# Substitutions in a minibinder against Trypanosoma acylphosphatase

The target is acylphosphatase from Trypanosoma: MPQTVDQVASSAQNNEGMIVRCHVFVRGRVQGVFFRKHTQKAAEEFGVRGWVRNLPDGRVELMAEGPKQQVANLVKWCNEGSPKSRVEGVDSTTEAEGIEYSFDTFEILR

The starting minibinder: SMTEEEKEEQRVEDLENLLLRMEHAEREGRGMSRAARRALARRIRQARRELAAARRRLARIKLMRRLFGPPQ

Backbone model:
């Protein structure tokens, strides 16, 4: 039966699902290799907001805010990193779920 | 070979990382002599000037490419 109103399973798939905020640290050869620039590009492609910065201890730190799946996609991307990077680990913590946006864009902090 | 834009981007990246380490050392400089602290402050000021100049050159390169680059 192609009458699939019930198949709509009650709604269109919504890319505006629950908004989460994750705090992420990336370890490895991740500074001096344009990691921040590539992170910003990836975040913009996933529709994730927040920021990214280099830390004095050699890590990259970011805050990622957006739909849960898209934030997960950005965190997964961090394991690949920029072309010249060598990522040795990604540590993430979900700080909040079901929130309103705190950020308008994804920025590189200096 | 790297383009002029890529060279300036790399210079900006390197200067930002250098400043990050130097400014961190300045904040954590427990036990530094007064002379050593002054020397570090001078290095930081010089690096800040170099970074600002590199950023201006990079911005000009990007503007010229946008205005006068080949059509796509």
């Amino acid at each position: 039966m192609p009458q699939t109103v019930d198949q709509v399973a009650s709604s269109a798939q919504n890319n505006e699902g629950m908004i989460v905020r994750c705090h992420v640290f990336v370890r490895g050869r991740v500074q001096g290799v344009f990691f921040r620039k590539h992170t910003q590009k990836a975040a913009e492609e996933f529709g994730v907001r927040g920021w990214v910065r280099n830390l004095p201890d050699g890590r990259v730190e970011l805050m990622a805010e957006g739909p849960k799946q898209q934030v997960a996609n950005l965190v997964k991307w961090c394991n690949e990193g920029s072309p010249k990077s060598r990522v040795e680990g990604v540590d993430s913590t979900t700080e909040a779920e079901g929130i309103e946006y705190s950020f308008d864009t994804f920025e590189i902090l200096r | 070979s790297m383009t002029e834009e890529e060279k300036e981007e790399q210079r900006v990246e390197d200067l930002e990382n250098l400043l990050l380490r130097m400014e961190h050392a300045e904040r954590e400089g427990r036990g530094m002599s007064r002379a050593a602290r002054r020397a570090l402050a001078r290095r930081i000021r010089q690096a800040r000037r170099e970074l600002a100049a590199a950023r201006r050159r990079l911005a000009r390169i990007k503007l010229m490419r946008r205005l006068f680059g080949p059509p796509q």

Every structure and binding outcome here is a prediction from a modelled interface, not a measurement.

1. The first trial changes the binder's glutamate 13 to isoleucine, histidine 24 to tyrosine and arginine 55 to tyrosine. On helix 1, Glu13 hydrogen-bonds to the target's Gly32–Phe34 backbone and pairs with its Arg36, while His24 rests on target Pro56. Arg55, on helix 2, lies near target Arg110. The variant is predicted to bind far worse than its parent, the starting design, and has no reliable pose. Losing the Glu13 carboxylate is a plausible cause, though not isolated here.

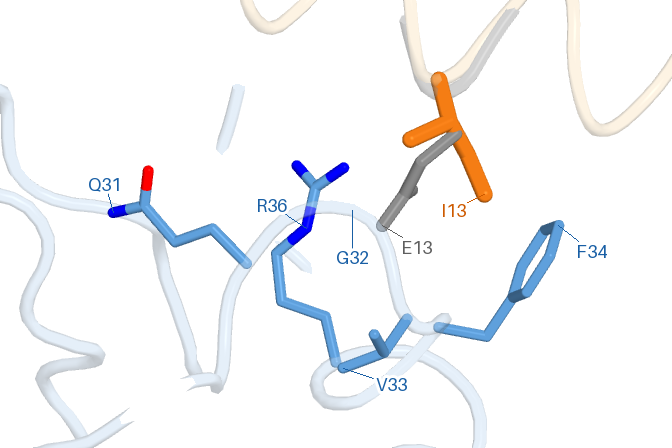
Glutamate 13 to isoleucine, overlaid on the parent's pose, with the old side chain gray, the new one orange and target Gln31–Phe34 and Arg36 blue. Here and below, any dashes link polar atoms that lie close in one sampled model; the discussion ignores those that don't recur across predictions.

2. Next come glutamine 10 to leucine and leucine 20 to isoleucine. Gln10 lies against target Phe34, and Leu20 against target Asn54, Leu55 and Pro56. The modelled interface deteriorates. With the binder's placement uncertain, either substitution could be responsible.

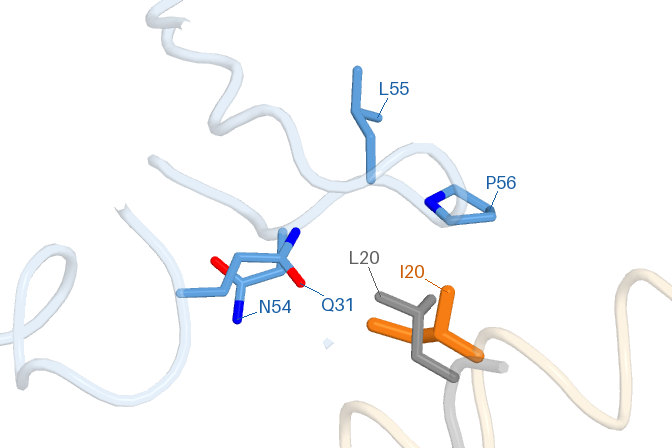
Leucine 20 to isoleucine, beside target Gln31 and Asn54–Pro56.

3. Changing glutamate 13 to tyrosine alone replaces the side chain that engages the target's Gly32–Phe34 loop and Arg36. Predicted binding is far worse, and no dependable pose emerges. Backbone amides beside an arginine make a natural anion site, which a bulky neutral ring probably cannot satisfy.

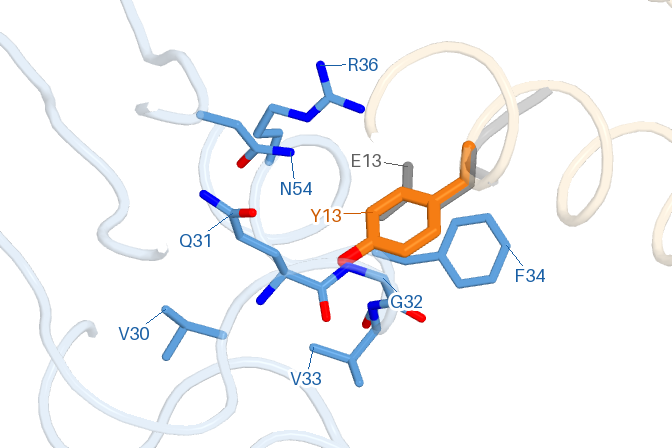
Glutamate 13 to tyrosine, overlaid on the parent's pose, near target Val30–Phe34 and Arg36.

4. The substitution is asparagine 17 to threonine, where helix 1 hydrogen-bonds to target Asn54. The modelled interface improves, and this becomes the parent. Thr17 only grazes target Gln31, Gly32 and Asn54, so the contacts do not readily explain the gain; perhaps a less polar residue sits more comfortably here.

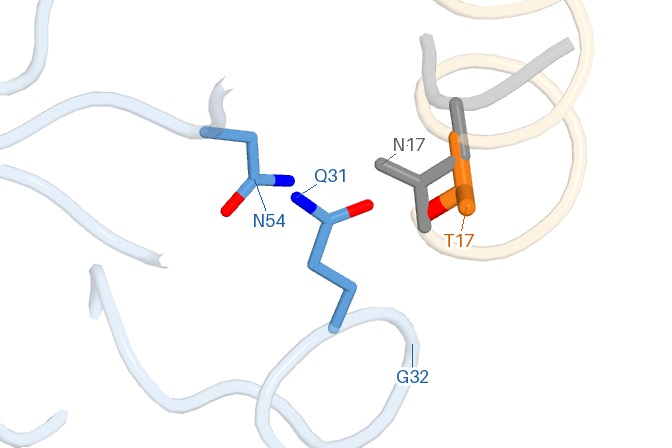
Asparagine 17 to threonine, beside target Gln31, Gly32 and Asn54.

5. This trial combines glutamate 9 to lysine with threonine 17 to serine. Glu9 leans on target Phe34 and forms a salt bridge with target Lys37, while Thr17 makes only glancing contact. The pair is predicted to bind far worse, with no trustworthy pose. Repulsion between the lysines seems likely, although the serine may contribute.

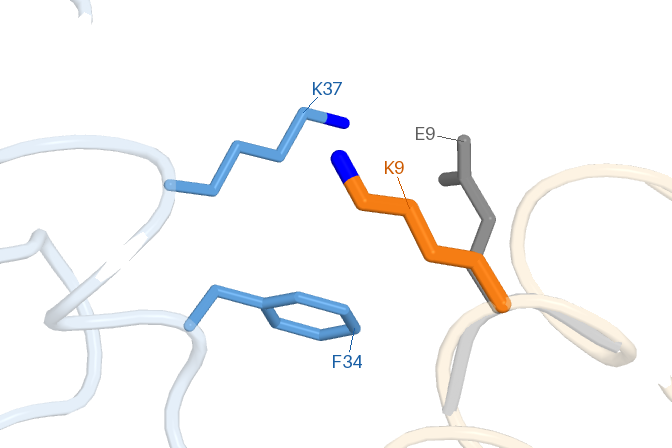
Glutamate 9 to lysine, overlaid on the parent's pose, near target Phe34 and Lys37.

6. The substitutions are arginine 21 to glutamine, histidine 24 to glutamine and glycine 31 to serine. Arg21 brushes target Pro56, His24 rests on it, and the binder's loop residue Gly31 has no lasting contact. The modelled interface deteriorates. Gln24 still meets the proline, while Gln21 and Ser31 have no steady partner. A ring may suit proline better, but the effects cannot be separated.

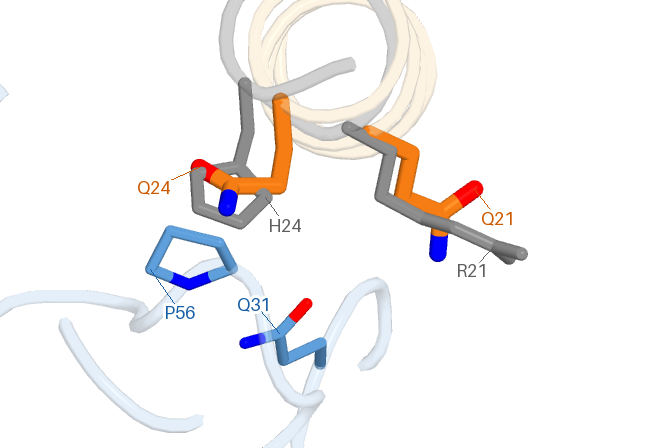
Histidine 24 to glutamine and arginine 21 to glutamine, near target Gln31 and Pro56.

7. Changing leucine 20 to tryptophan alters the residue covering target Asn54–Pro56. The variant is predicted to bind far worse and cannot be placed with confidence. The indole is probably too large for this spot.

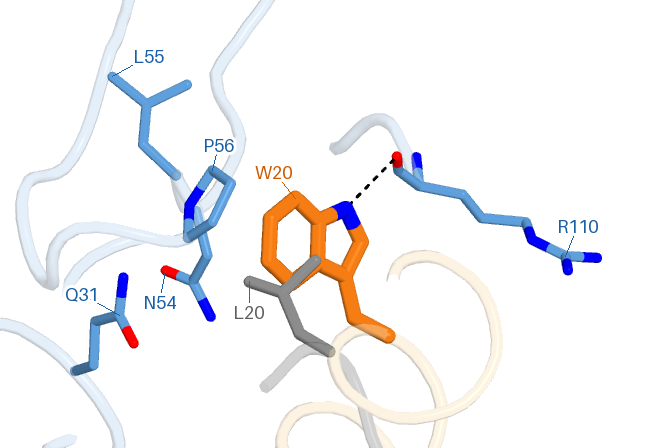
Leucine 20 to tryptophan, with target Gln31, Asn54–Pro56 and Arg110.

8. With glutamate 9 to tryptophan, the trial replaces the partner of target Phe34 and Lys37. The modelled interface deteriorates. Trp9 lies against both residues but cannot form the salt bridge, suggesting that packing does not make up for the charge.

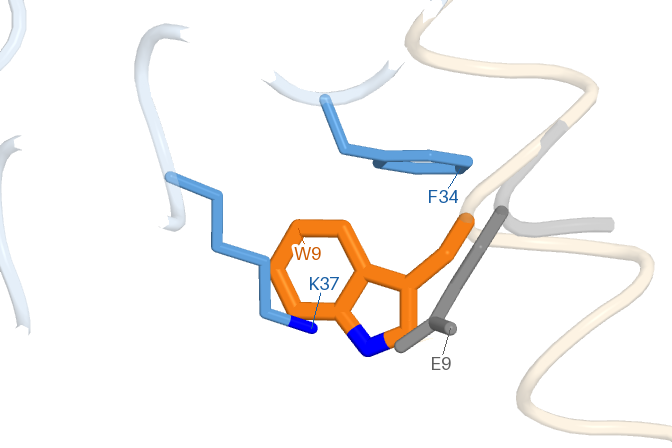
Glutamate 9 to tryptophan, beside target Phe34 and Lys37.

9. On helix 2, glutamate 50 to aspartate shortens a side chain with no persistent target contact. Predicted binding is essentially unchanged, and the parent stays. Asp50 is equally uninvolved and keeps the charge, which presumably explains the indifference.

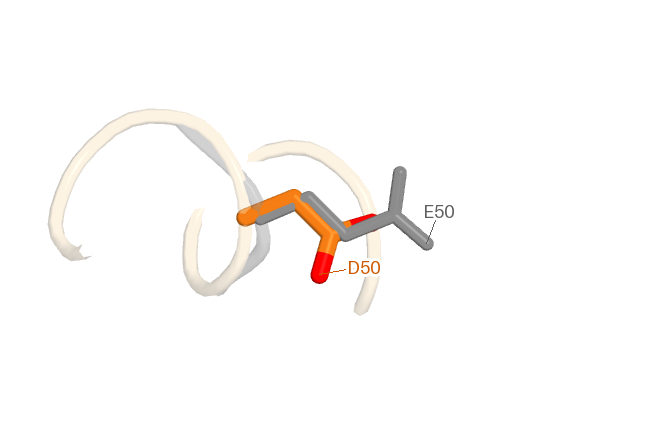
Glutamate 50 to aspartate, with no target residue near enough to draw.

10. The substitution glutamate 16 to glutamine falls on a helix 1 residue that bridges target Arg36 and Arg110. The modelled interface deteriorates sharply. Gln16 hydrogen-bonds to Arg36, but the salt bridges are gone, and binder Arg55 no longer sits close to Arg110. Since glutamine is nearly the same shape, charge appears to be what matters.

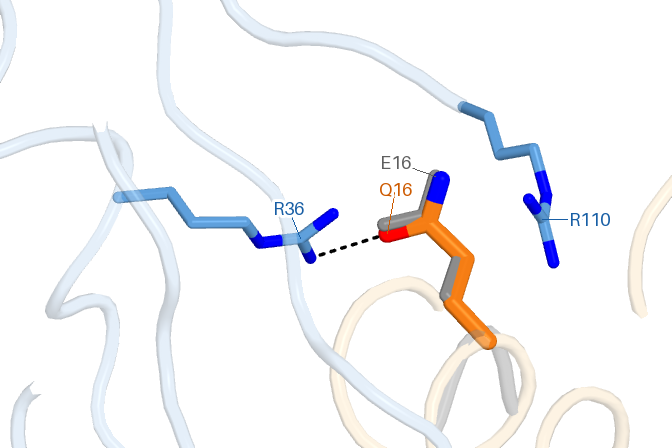
Glutamate 16 to glutamine, with target Arg36 and Arg110.

11. Next is glutamine 10 to phenylalanine. In the current parent, Gln10 touches target Phe34 and also hydrogen-bonds to the backbone of target Gly32. This variant is predicted to bind far worse. Phe10 keeps the Phe34 contact without the hydrogen bond, so the loop's edge seems to need a polar partner.

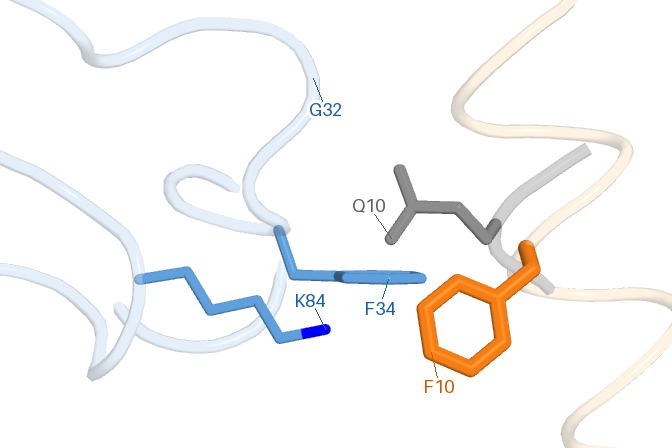
Glutamine 10 to phenylalanine, near target Gly32, Phe34 and Lys84.

12. This trial joins glutamate 9 to methionine, glutamate 16 to aspartate and leucine 20 to tyrosine. The glutamates pair with the target's Lys37, Arg36 and Arg110, and the leucine covers its Asn54–Pro56. Predicted binding is far worse, and the pose is unresolved. A lost charge, a shorter reach and a bulky ring could each contribute.

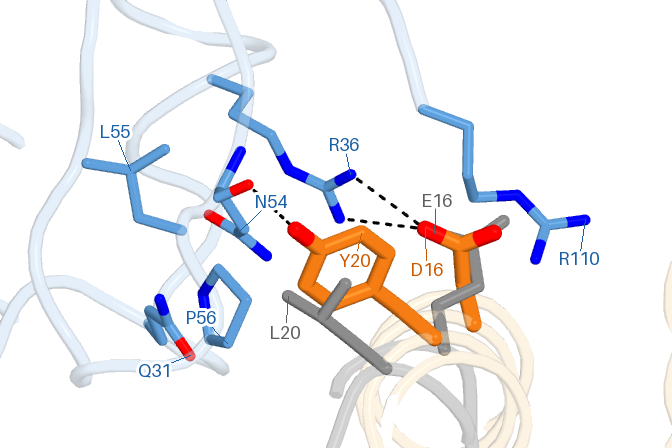
Leucine 20 to tyrosine and glutamate 16 to aspartate, near target Arg36, Asn54–Pro56 and Arg110.

13. The substitutions are threonine 17 to isoleucine, arginine 34 to alanine and lysine 62 to arginine. Thr17 skims target Gln31, Gly32 and Asn54; the other two, on helix 2, have no steady contact. The modelled interface improves, and all three carry forward. Ile17 packs against target Gln31, which gains a hydrogen bond from binder Arg21. Ala34 remains uninvolved, Arg62 approaches the like-charged target Lys37, and Glu13 loses its bond to the target's Val33 backbone. The Gln31 contacts plausibly outweigh these costs, though no substitution is isolated.

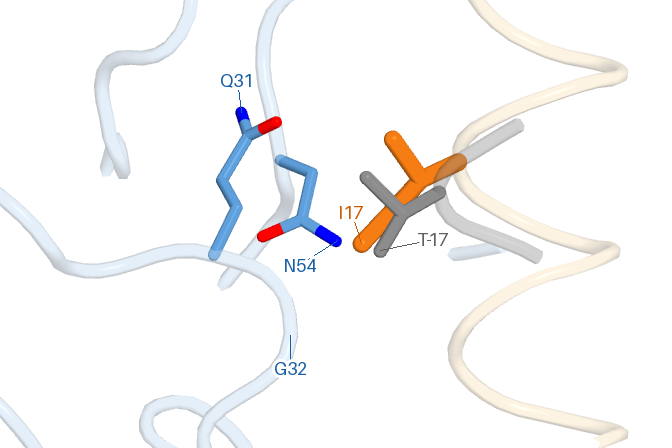
Threonine 17 to isoleucine, beside target Gln31, Gly32 and Asn54.

14. Changing leucine 20 to methionine again alters the contact with target Asn54–Pro56. The variant is predicted to bind worse. Met20 touches the same residues, so the contacts leave this unexplained; a more flexible chain may simply fit less snugly.

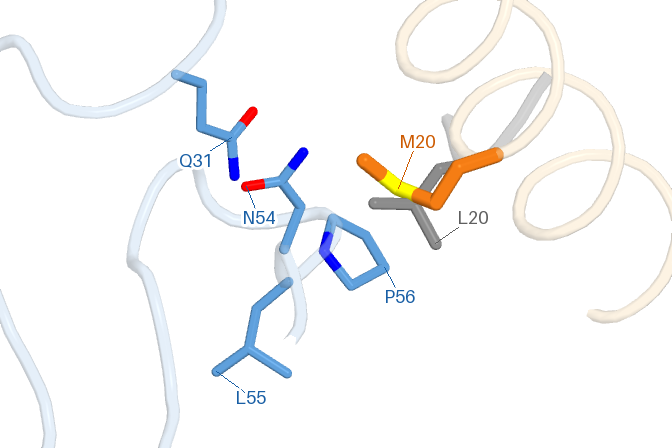
Leucine 20 to methionine, beside target Gln31 and Asn54–Pro56.

15. Here isoleucine 17 to valine accompanies arginine 55 to glutamate. Ile17 rests on target Gln31, and Arg55 sits near target Arg110. The pair is predicted to bind better and becomes the parent. Val17 keeps the Gln31 contact, Glu55 forms a salt bridge with Arg110, and Glu13 regains its bond to target Val33. Turning repulsion into attraction is an appealing explanation, but valine may share the credit.

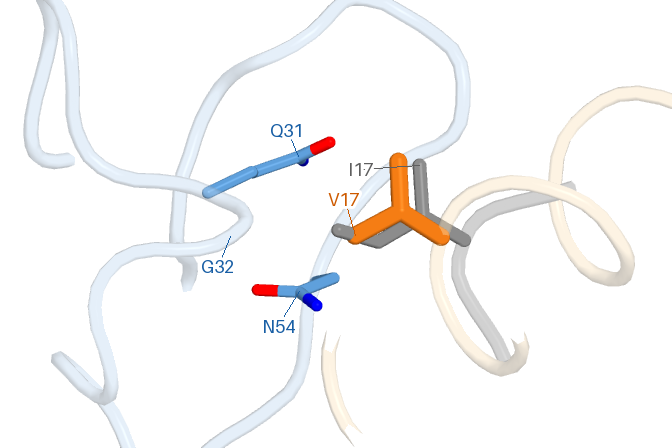
Isoleucine 17 to valine, beside target Gln31, Gly32 and Asn54.

16. This trial changes glutamate 8 to isoleucine, valine 17 to asparagine and alanine 39 to glutamate. Of these, only Val17 steadily touches the target, at Gln31. The modelled interface deteriorates greatly. Asn17 trades that packing for a hydrogen bond to target Asn54, while Ile8 and Glu39 have no lasting contacts. Together with trial 4, this points toward position 17, without excluding indirect effects of the others.

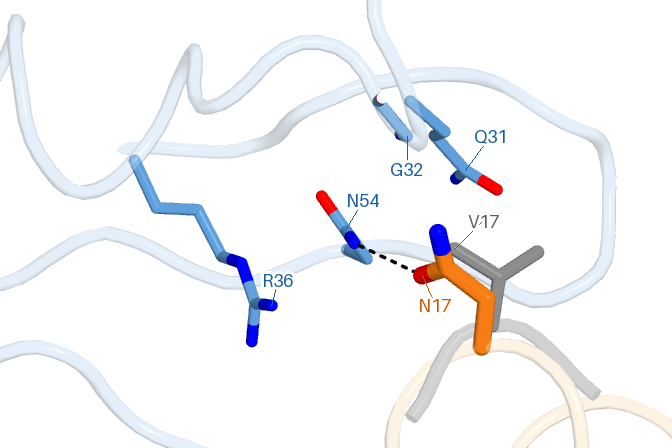
Valine 17 to asparagine, near target Gln31, Gly32, Arg36 and Asn54.

17. The substitutions glutamate 16 to glutamine and valine 17 to leucine replace, respectively, the partner of target Arg36 and Arg110 and that of target Gln31. The variant is predicted to bind far worse. Leu17 still meets Gln31, but Gln16 offers only a hydrogen bond to Arg36, and Glu13 loses its bond to the target's Gly32 backbone. Judging by trial 10, the lost charge could suffice, leaving leucine's effect unclear.

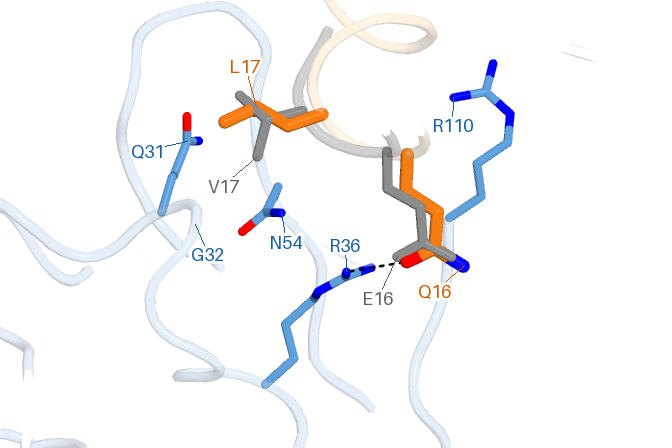
Valine 17 to leucine and glutamate 16 to glutamine, near target Gln31, Arg36 and Arg110.

The best design comes from trial 15. It carries Val17, Ala34, Glu55 and Arg62, has a confidently modelled interface, and is predicted to bind far better than the start.

Its sequence: SMTEEEKEEQRVEDLEVLLLRMEHAEREGRGMSAAARRALARRIRQARRELAAAERRLARIRLMRRLFGPPQ

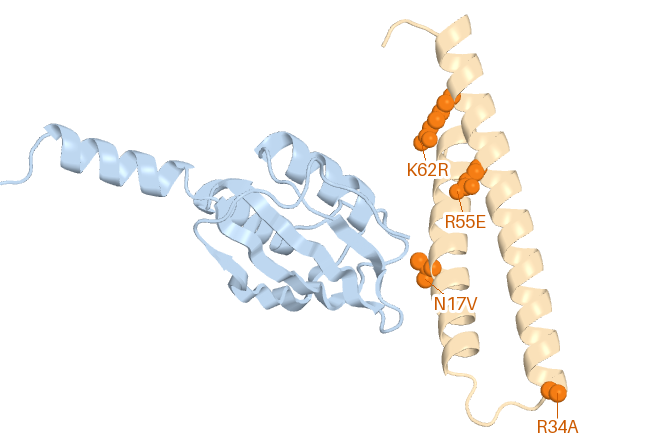
The final complex, with the target pale blue, the binder pale orange and side chains that differ from the start as orange spheres.

Against this target, the predictions favor an acidic face on helix 1 with modestly sized hydrophobic residues alongside. The clearest preferences are glutamate at binder position 13, for the target's Gly32–Phe34 backbone and Arg36, and at 16, for its Arg36 and Arg110. Glutamate at 9 suits target Lys37, and glutamine at 10 suits the loop's edge. On helix 2, glutamate at 55 complements target Arg110, although it is never tested alone.

For packing, the models favor leucine at 20 over the target's Asn54–Pro56, a beta-branched residue such as valine at 17 against its Gln31 and, more tentatively, histidine at 24 on its Pro56. They argue against removing the negative charges at 9, 13 and 16, returning to asparagine at 17, or placing large aromatic side chains at 9, 10, 13 or 20.